Editing a nanobody against exo-alpha-sialidase

The target is an exo-alpha-sialidase from Actinomycetota: MTRAFVGCDLGTVEIDLDDEEVVAVVDEPLERSPPPTVDLPLVVAADAHGSTVVAVVDRRPPLVVSHDGGATWREAGAGLPRGVDVAISPDHPDLVLFATEERLHLSRDGGRFWHALAVELPGIAAVSFVA

The starting nanobody, numbered sequentially along its chain: QVQLVESGGGLVQVGGSLRLSCVVSGSDIDLKLMGWYRQAPGKRREMVADIFKNDFTSYAGSVKGRFTISRDNAKKTSYLQMNNVKPEDTGVYYCRLVSRRRYWGQGTQVTVSS

Predicted structure:
């Protein structure tokens, strides 16, 4: 059972990603680990797992992905709007969650294809796979 | 104990309208998220609409423009106004409350007839 945590105007929202369902809303803010350092212009947020780095950049397409530790990059998320955060599941590294201010987009293949979650949330600022 | 009681289900003609209500009773609870799910025979339970404490709303794509969720915080009630109903809207509709955990109603049947 894979859970994600979303920091937003409502506090922290917990989502069951298997059912894509909100399961809890609490007043506490979402605490996050420091992001990895990414040597690219316009970086808004990033996460890394092994040699895979995913970064949100302040443009469209809004994502870039590296599989060689940041040496080379490919664009990802064609058609998606500008985002605020990204997280890679530590247990399932092909599982990547990308957030805009009101929408969540999930990839199950390491950032190649993206699916919008049905739930919309106000003022999303952060996402995590860790509480 | 917290209880969620749905009402307003029943038979409705294709193209018609129906209003579902859900009353939350019991002890003091923060009504952070109230919503409606539905389940058709042989299908997984699916989200229909959510309304948050600040009145922000979210809808499944299949019901946008046809269904409207609202809430009355004083009455601890959420409402689902179903307009222009279609045969695929047939199912059991469950009221939902989310706070530190989830609470579900027992469901109310909605049947759309031609």
């Amino acid at each position: 059972m894979t859970r994600a945590f979303v920091g937003c105007d409502l506090g922290t929202v917990e989502i069951d990603l298997d059912d894509e369902e909100v399961v809890a809303v609490v007043d506490e803010p979402l605490e996050r680990s420091p992001p990895p350092t990414v040597d690219l212009p316009l970086v808004v947020a990033a996460d890394a797992h092994g040699s895979t780095v995913v970064a949100v950049v302040d443009r469209r397409p809004p994502l870039v992905v590296s599989h060689d530790g940041g040496a080379t990059w490919r664009e990802a998320g064609a058609g998606l709007p500008r985002g605020v955060d990204v997280a890679i599941s530590p247990d399932h590294p092909d599982l990547v969650l990308f957030a805009t201010e009101e929408r969540l987009h999930l990839s199950r293949d390491g950032g190649r294809f993206w699916h919008a979650l049905a739930v919309e949330l106000p003022g999303i600022a952060a996402v995590s796979f860790v509480a | 104990q917290v209880q969620l009681v749905e009402s307003g289900g029943g038979l409705v003609q294709v193209g018609g309208s129906l209003r579902l209500s859900c009353v939350v009773s019991g002890s003091d609870i923060d009504l952070k998220l109230m919503g409606w799910y539905r389940q058709a025979p042989g299908k997984r339970r699916e989200m229909v609409a959510d309304i948050f404490k600040n009145d922000f709303t979210s809808y499944a794509g299949s019901v946008k423009g046809r269904f409207t969720i609202s809430r009355d915080n004083a009455k601890k009630t959420s409402y689902l106004q179903m307009n222009n109903v279609k045969p695929e809207d047939t199912g059991v509709y469950y009221c939902r409350l989310v706070s530190r955990r989830r609470y579900w109603g027992q469901g109310t049947q909605v049947t759309v007839s031609s």

Every structure and binding effect described here is a computed prediction, not a measurement.

Problem: The binder's Ser99, in CDR3, forms a backbone-to-backbone hydrogen bond with target Val25. What's the binding outcome of Ser99→Asn?

Solution: A predicted improvement, and the edit is kept. The hydrogen bond persists and binder Phe56 loses contact with target Glu102, neither of which explains the gain.

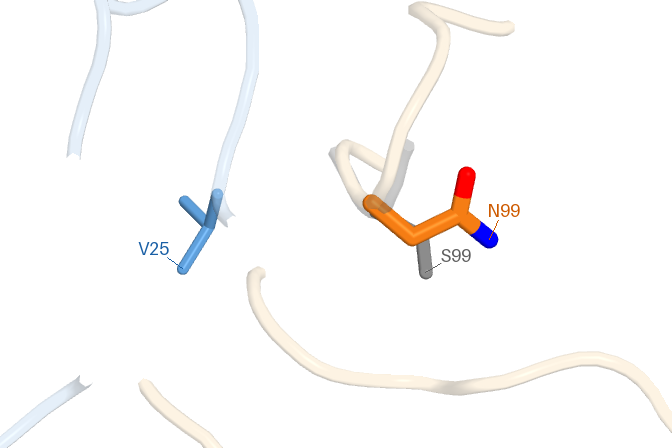
Ser99→Asn beside target Val25, with the old side chain gray, the new one orange and the target blue. These views use one predicted model apiece and draw its polar contacts as dashes; the text counts only contacts that most of the models share.

Problem: Val98, in CDR3, rests against target Val23 and Ala24. After Val98→Tyr, how well does the nanobody bind?

Solution: Far less well, the prediction says, with no reliable placement on the target. The larger ring may be hard to accommodate in this particular design.

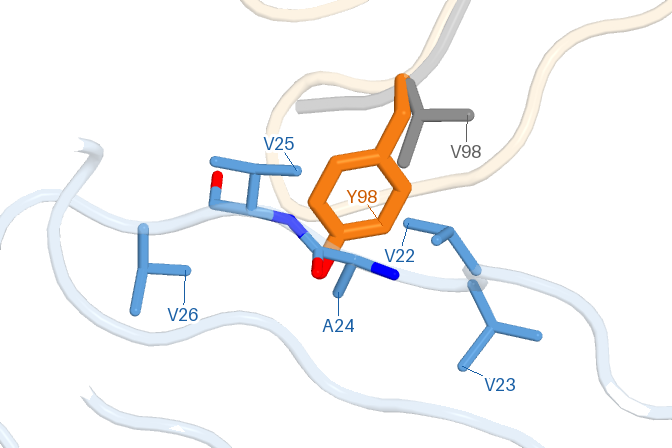
Val98→Tyr, overlaid on the earlier pose, with target Val22 through Val26.

Problem: Arg96, in CDR3, hydrogen-bonds to the backbone of target Val22. Where does the Arg96→Ser variant land relative to the best design so far?

Solution: Below it in predicted binding. Serine makes no lasting contact, probably because it is too short. New hydrogen bonds from binder Arg44 and Arg102 to the target backbone apparently do not compensate.

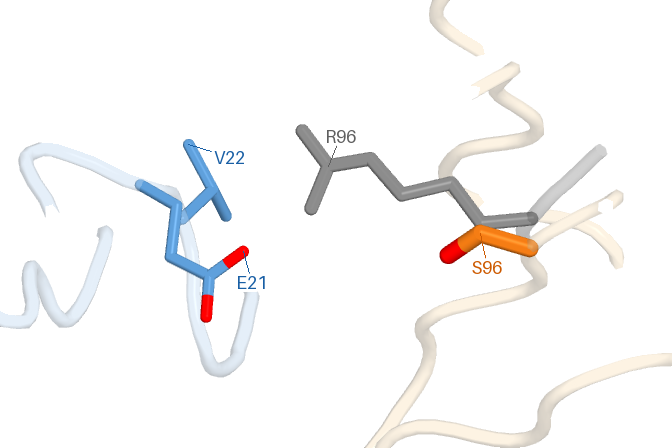
Arg96→Ser with target Glu21 and Val22.

Problem: In CDR3, Asn99 bonds to the backbone of target Val25, while Arg100 touches target Val26 and forms a salt bridge with Glu28. What is the expected effect of Asn99→Ser with Arg100→Glu?

Solution: The pair is expected to diminish binding. Ser99 keeps the backbone bond, but Glu100 only grazes target Val23 and Ala24. Losing the salt bridge plausibly hurts, though the variant also undoes the earlier gain at 99.

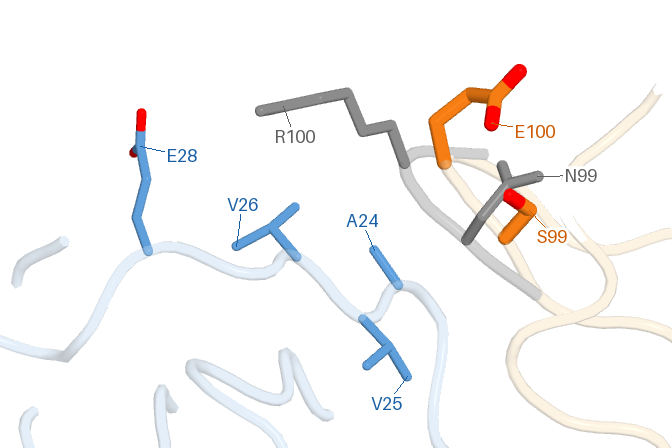
Asn99→Ser and Arg100→Glu with target Ala24, Val25, Val26 and Glu28.

Problem: Binder Arg96 and Val98 together engage the target strand from Val22 to Ala24. What comes of Arg96→Met with Val98→Phe?

Solution: A large predicted reduction in binding, with no dependable pose. Methionine cannot donate arginine's hydrogen bond and the ring may fit poorly, but their effects cannot be separated.

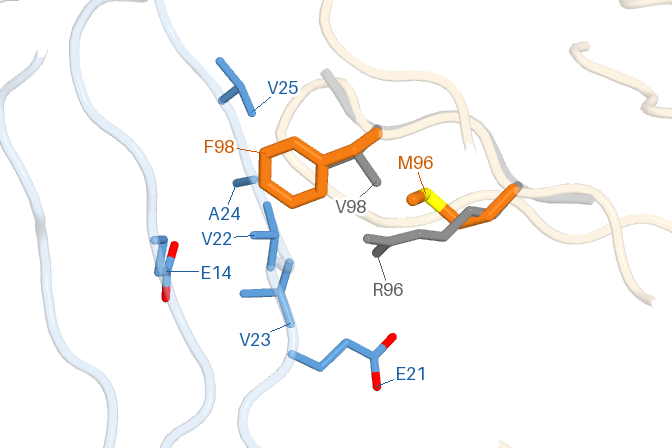
Arg96→Met and Val98→Phe, overlaid on the earlier pose, with target Glu21 through Val25.

Problem: Phe56, in CDR2, lies against target Glu120, Leu121 and Pro122. After Phe56→Leu, how well does the nanobody bind?

Solution: It is predicted to bind far less well, and its position becomes uncertain. Leucine is also hydrophobic, so this target loop seems to need the broad face of an aromatic ring.

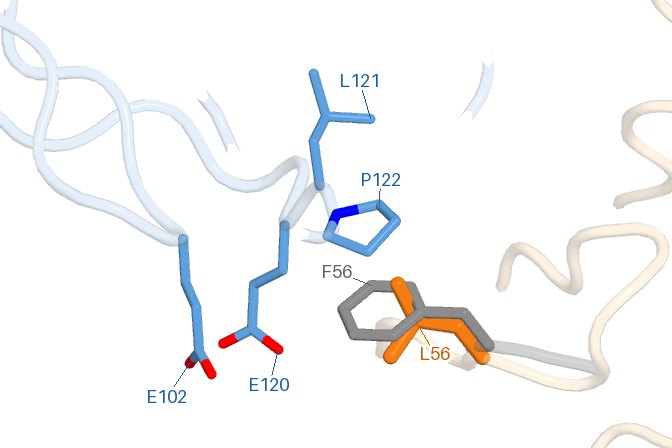
Phe56→Leu with target Glu102, Glu120, Leu121 and Pro122.

Problem: Binder Asn99 meets target Val25 backbone to backbone. Where does Asn99→Phe land relative to the best design so far?

Solution: Far below it in the prediction, with no convincing complex. A bulky hydrophobic side chain may disturb how CDR3 lies along the strand.

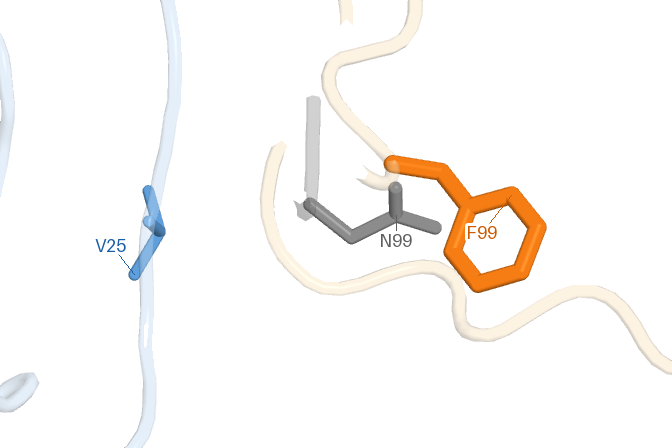
Asn99→Phe with target Val25.

Problem: In CDR2, Phe52 touches target Leu10 and Leu121, while Ser58 touches target Glu120 and hydrogen-bonds to its backbone. What effect should Phe52→Asp with Ser58→Phe have?

Solution: They are expected to diminish binding sharply, and no clear pose emerges. A charge against two leucines is probably costly, although the added bulk at 58 could contribute.

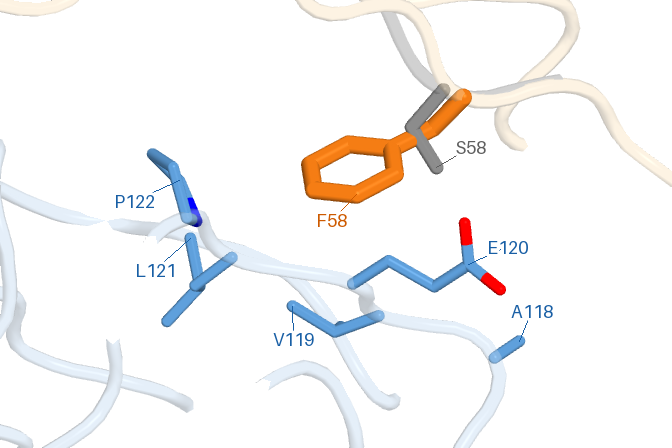
Ser58→Phe with target Ala118 through Pro122.

Problem: Binder Phe52 still covers those two target leucines, and Ser58 still bonds to target Glu120. What's the binding outcome of Phe52→Asn with Ser58→Gly?

Solution: A large predicted reduction, again without a trustworthy pose. Both paired variants put a small polar residue at 52, which suggests that its ring matters, though neither tests it alone.

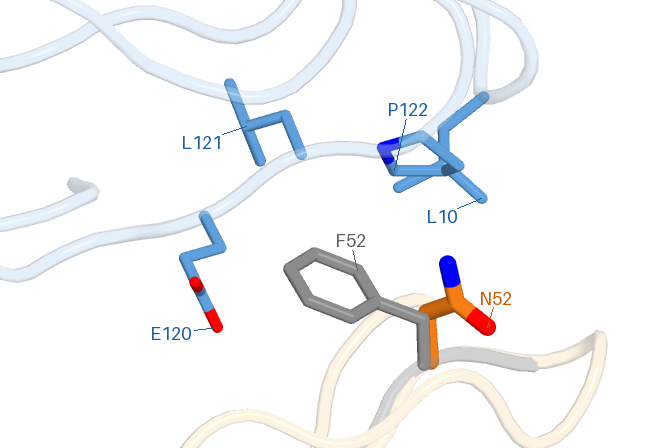
Phe52→Asn, overlaid on the earlier pose, with target Leu10 and Glu120 through Pro122.

Problem: Return to binder Asn99 and its backbone bond with target Val25. After Asn99→Trp, how well does the nanobody bind?

Solution: Less well, as modelled. The bond survives, but binder Arg100 loses contact with target Val26. Aromatics seem ill-suited here, yet size alone cannot be why, since tryptophan costs less than phenylalanine.

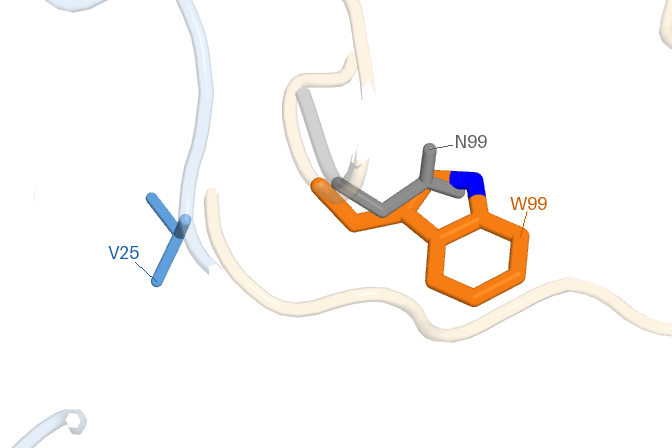
Asn99→Trp with target Val25.

Problem: In CDR2, Lys53 has no stable target contact, while Ser58 touches target Glu120 and bonds to its backbone. Where does Lys53→Arg with Ser58→Leu land relative to the best design so far?

Solution: Above it in predicted binding, so both edits carry forward. Arg53 forms a salt bridge with target Asp27, and Leu58 leans on target Glu120 without the hydrogen bond. Nearby, binder Phe56 picks up target Leu10 as Phe52 lets go of target Leu121. The new charge pair may help, but so may the repacking.

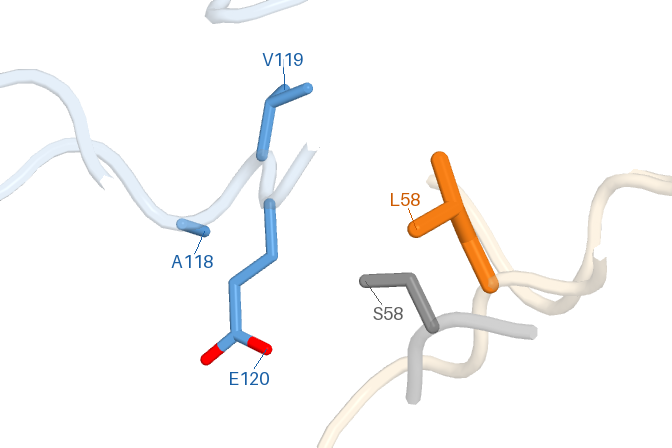
Ser58→Leu with target Ala118, Val119 and Glu120.

Problem: Binder Phe56 now sits against target Leu10, Leu121 and Pro122. What is the expected effect of Phe56→Tyr?

Solution: It is expected to enhance binding, and it is kept. Tyr56 retains those contacts, touches target Glu120 and hydrogen-bonds to its backbone. The hydroxyl likely adds a polar anchor while the ring preserves the packing.

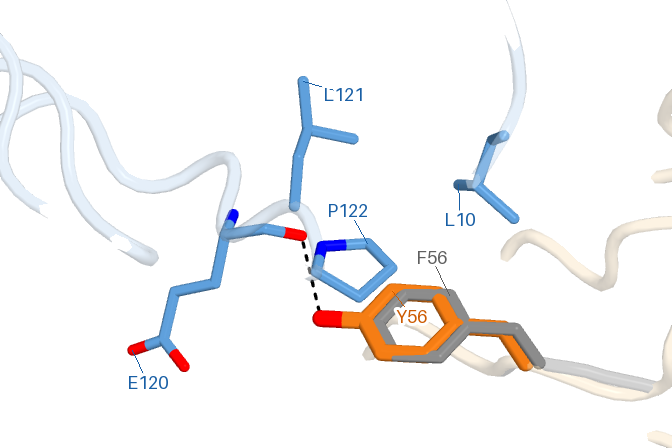
Phe56→Tyr with target Leu10, Glu120, Leu121 and Pro122.

Problem: In CDR3, Val98 contacts target Val23 and Ala24, and Arg101 just brushes target Val23. What's the binding outcome of Val98→Tyr with Arg101→Glu?

Solution: A predicted improvement, and both edits stay. Tyr98 lies on target Ala24 and Val25, while Glu101 makes no persistent contact. Binder framework residue Met47 gains packing and a backbone hydrogen bond with target Glu21. Binder Lys32 loses its packing and its salt bridge to target Asp27, and binder Asp30 now sits near that like charge.

Tyrosine at 98 fares very differently from before, so its value seems to depend on context, whether Glu101, the altered CDR2 or both.

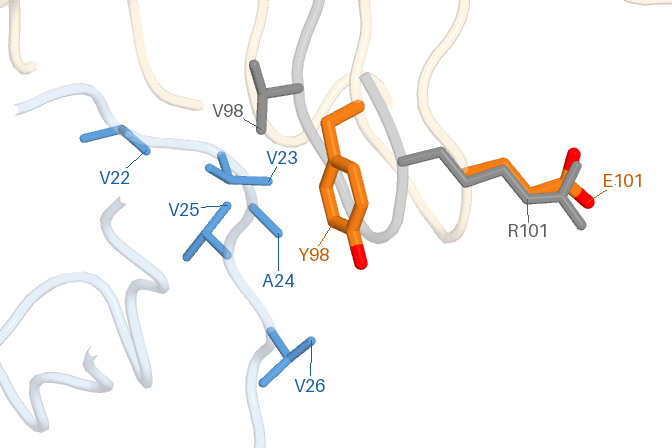
Val98→Tyr and Arg101→Glu with target Val22 through Val26.

Problem: Binder Arg53 pairs with target Asp27, and Tyr98 covers target Ala24 and Val25. After Arg53→Tyr with Tyr98→Pro, how well does the nanobody bind?

Solution: Less well than before, by prediction. Tyr53 trades the salt bridge for a hydrogen bond to the backbone of target Leu10, and Pro98 only skims target Val22 and Val23. Binder Arg96 also loses a bond to the backbone of target Val23. Either edit could be responsible.

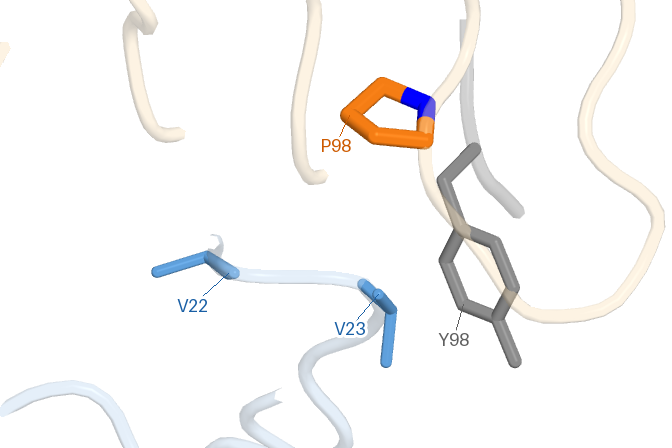
Tyr98→Pro with target Val22 and Val23, the earlier binder overlaid on the new pose.

Problem: Binder Tyr56 touches target Leu10 and Pro122 and bonds to the Glu120 backbone, while binder Arg96 bonds to the backbone of target Val22 and Val23. Where does Tyr56→Phe with Arg96→His land relative to the best design so far?

Solution: Far below it in predicted binding, with no settled pose. Removing the hydroxyl and shortening the side chain at 96 probably weakens two anchors at once.

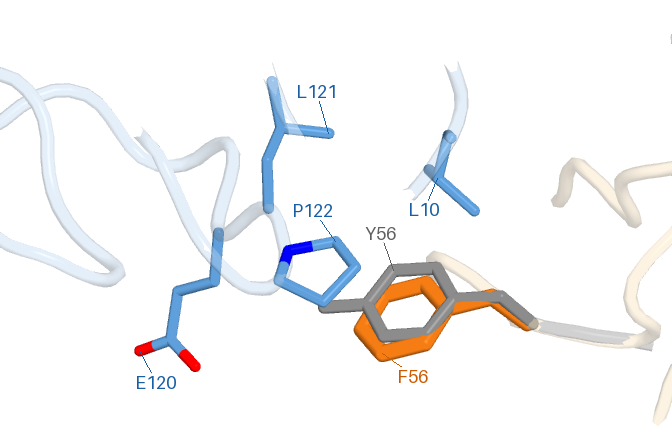
Tyr56→Phe, overlaid on the earlier pose, with target Leu10 and Glu120 through Pro122.

The best design overall carries Lys53→Arg, Phe56→Tyr, Ser58→Leu, Val98→Tyr, Ser99→Asn and Arg101→Glu. It has a confidently modelled interface and is predicted to bind far better than the start: QVQLVESGGGLVQVGGSLRLSCVVSGSDIDLKLMGWYRQAPGKRREMVADIFRNDYTLYAGSVKGRFTISRDNAKKTSYLQMNNVKPEDTGVYYCRLYNRERYWGQGTQVTVSS

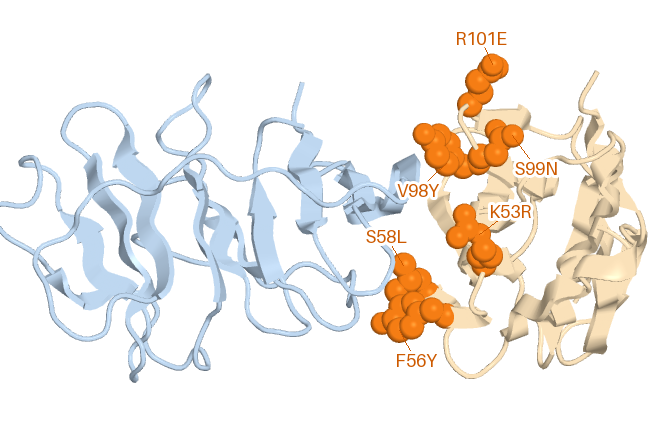
The final complex, with the target pale blue, the binder pale orange and the side chains that differ from the start as orange spheres.

The predictions favor a binder that combines aromatic packing with hydrogen bonds to the target's backbone. In CDR2, that means tyrosine at 56, against target Leu10, Glu120 and Pro122, and probably phenylalanine at 52, over target Leu10, Val22 and Val25. Arginine at 53, reaching target Asp27, is favored together with leucine at 58.

In CDR3, they favor arginine at 96, a long donor that reaches the backbone of target Val22 and Val23, and the small polar asparagine at 99. Tyrosine at 98 suits target Ala24 and Val25, but only with Glu101 and the edited CDR2 present is it seen in an improved design. The predictions argue against aromatics at 99, losing the ring at 56 and shortening the side chain at 96. On the weaker evidence of paired edits, they also disfavor small polar residues at 52, proline at 98 and an acid at 100.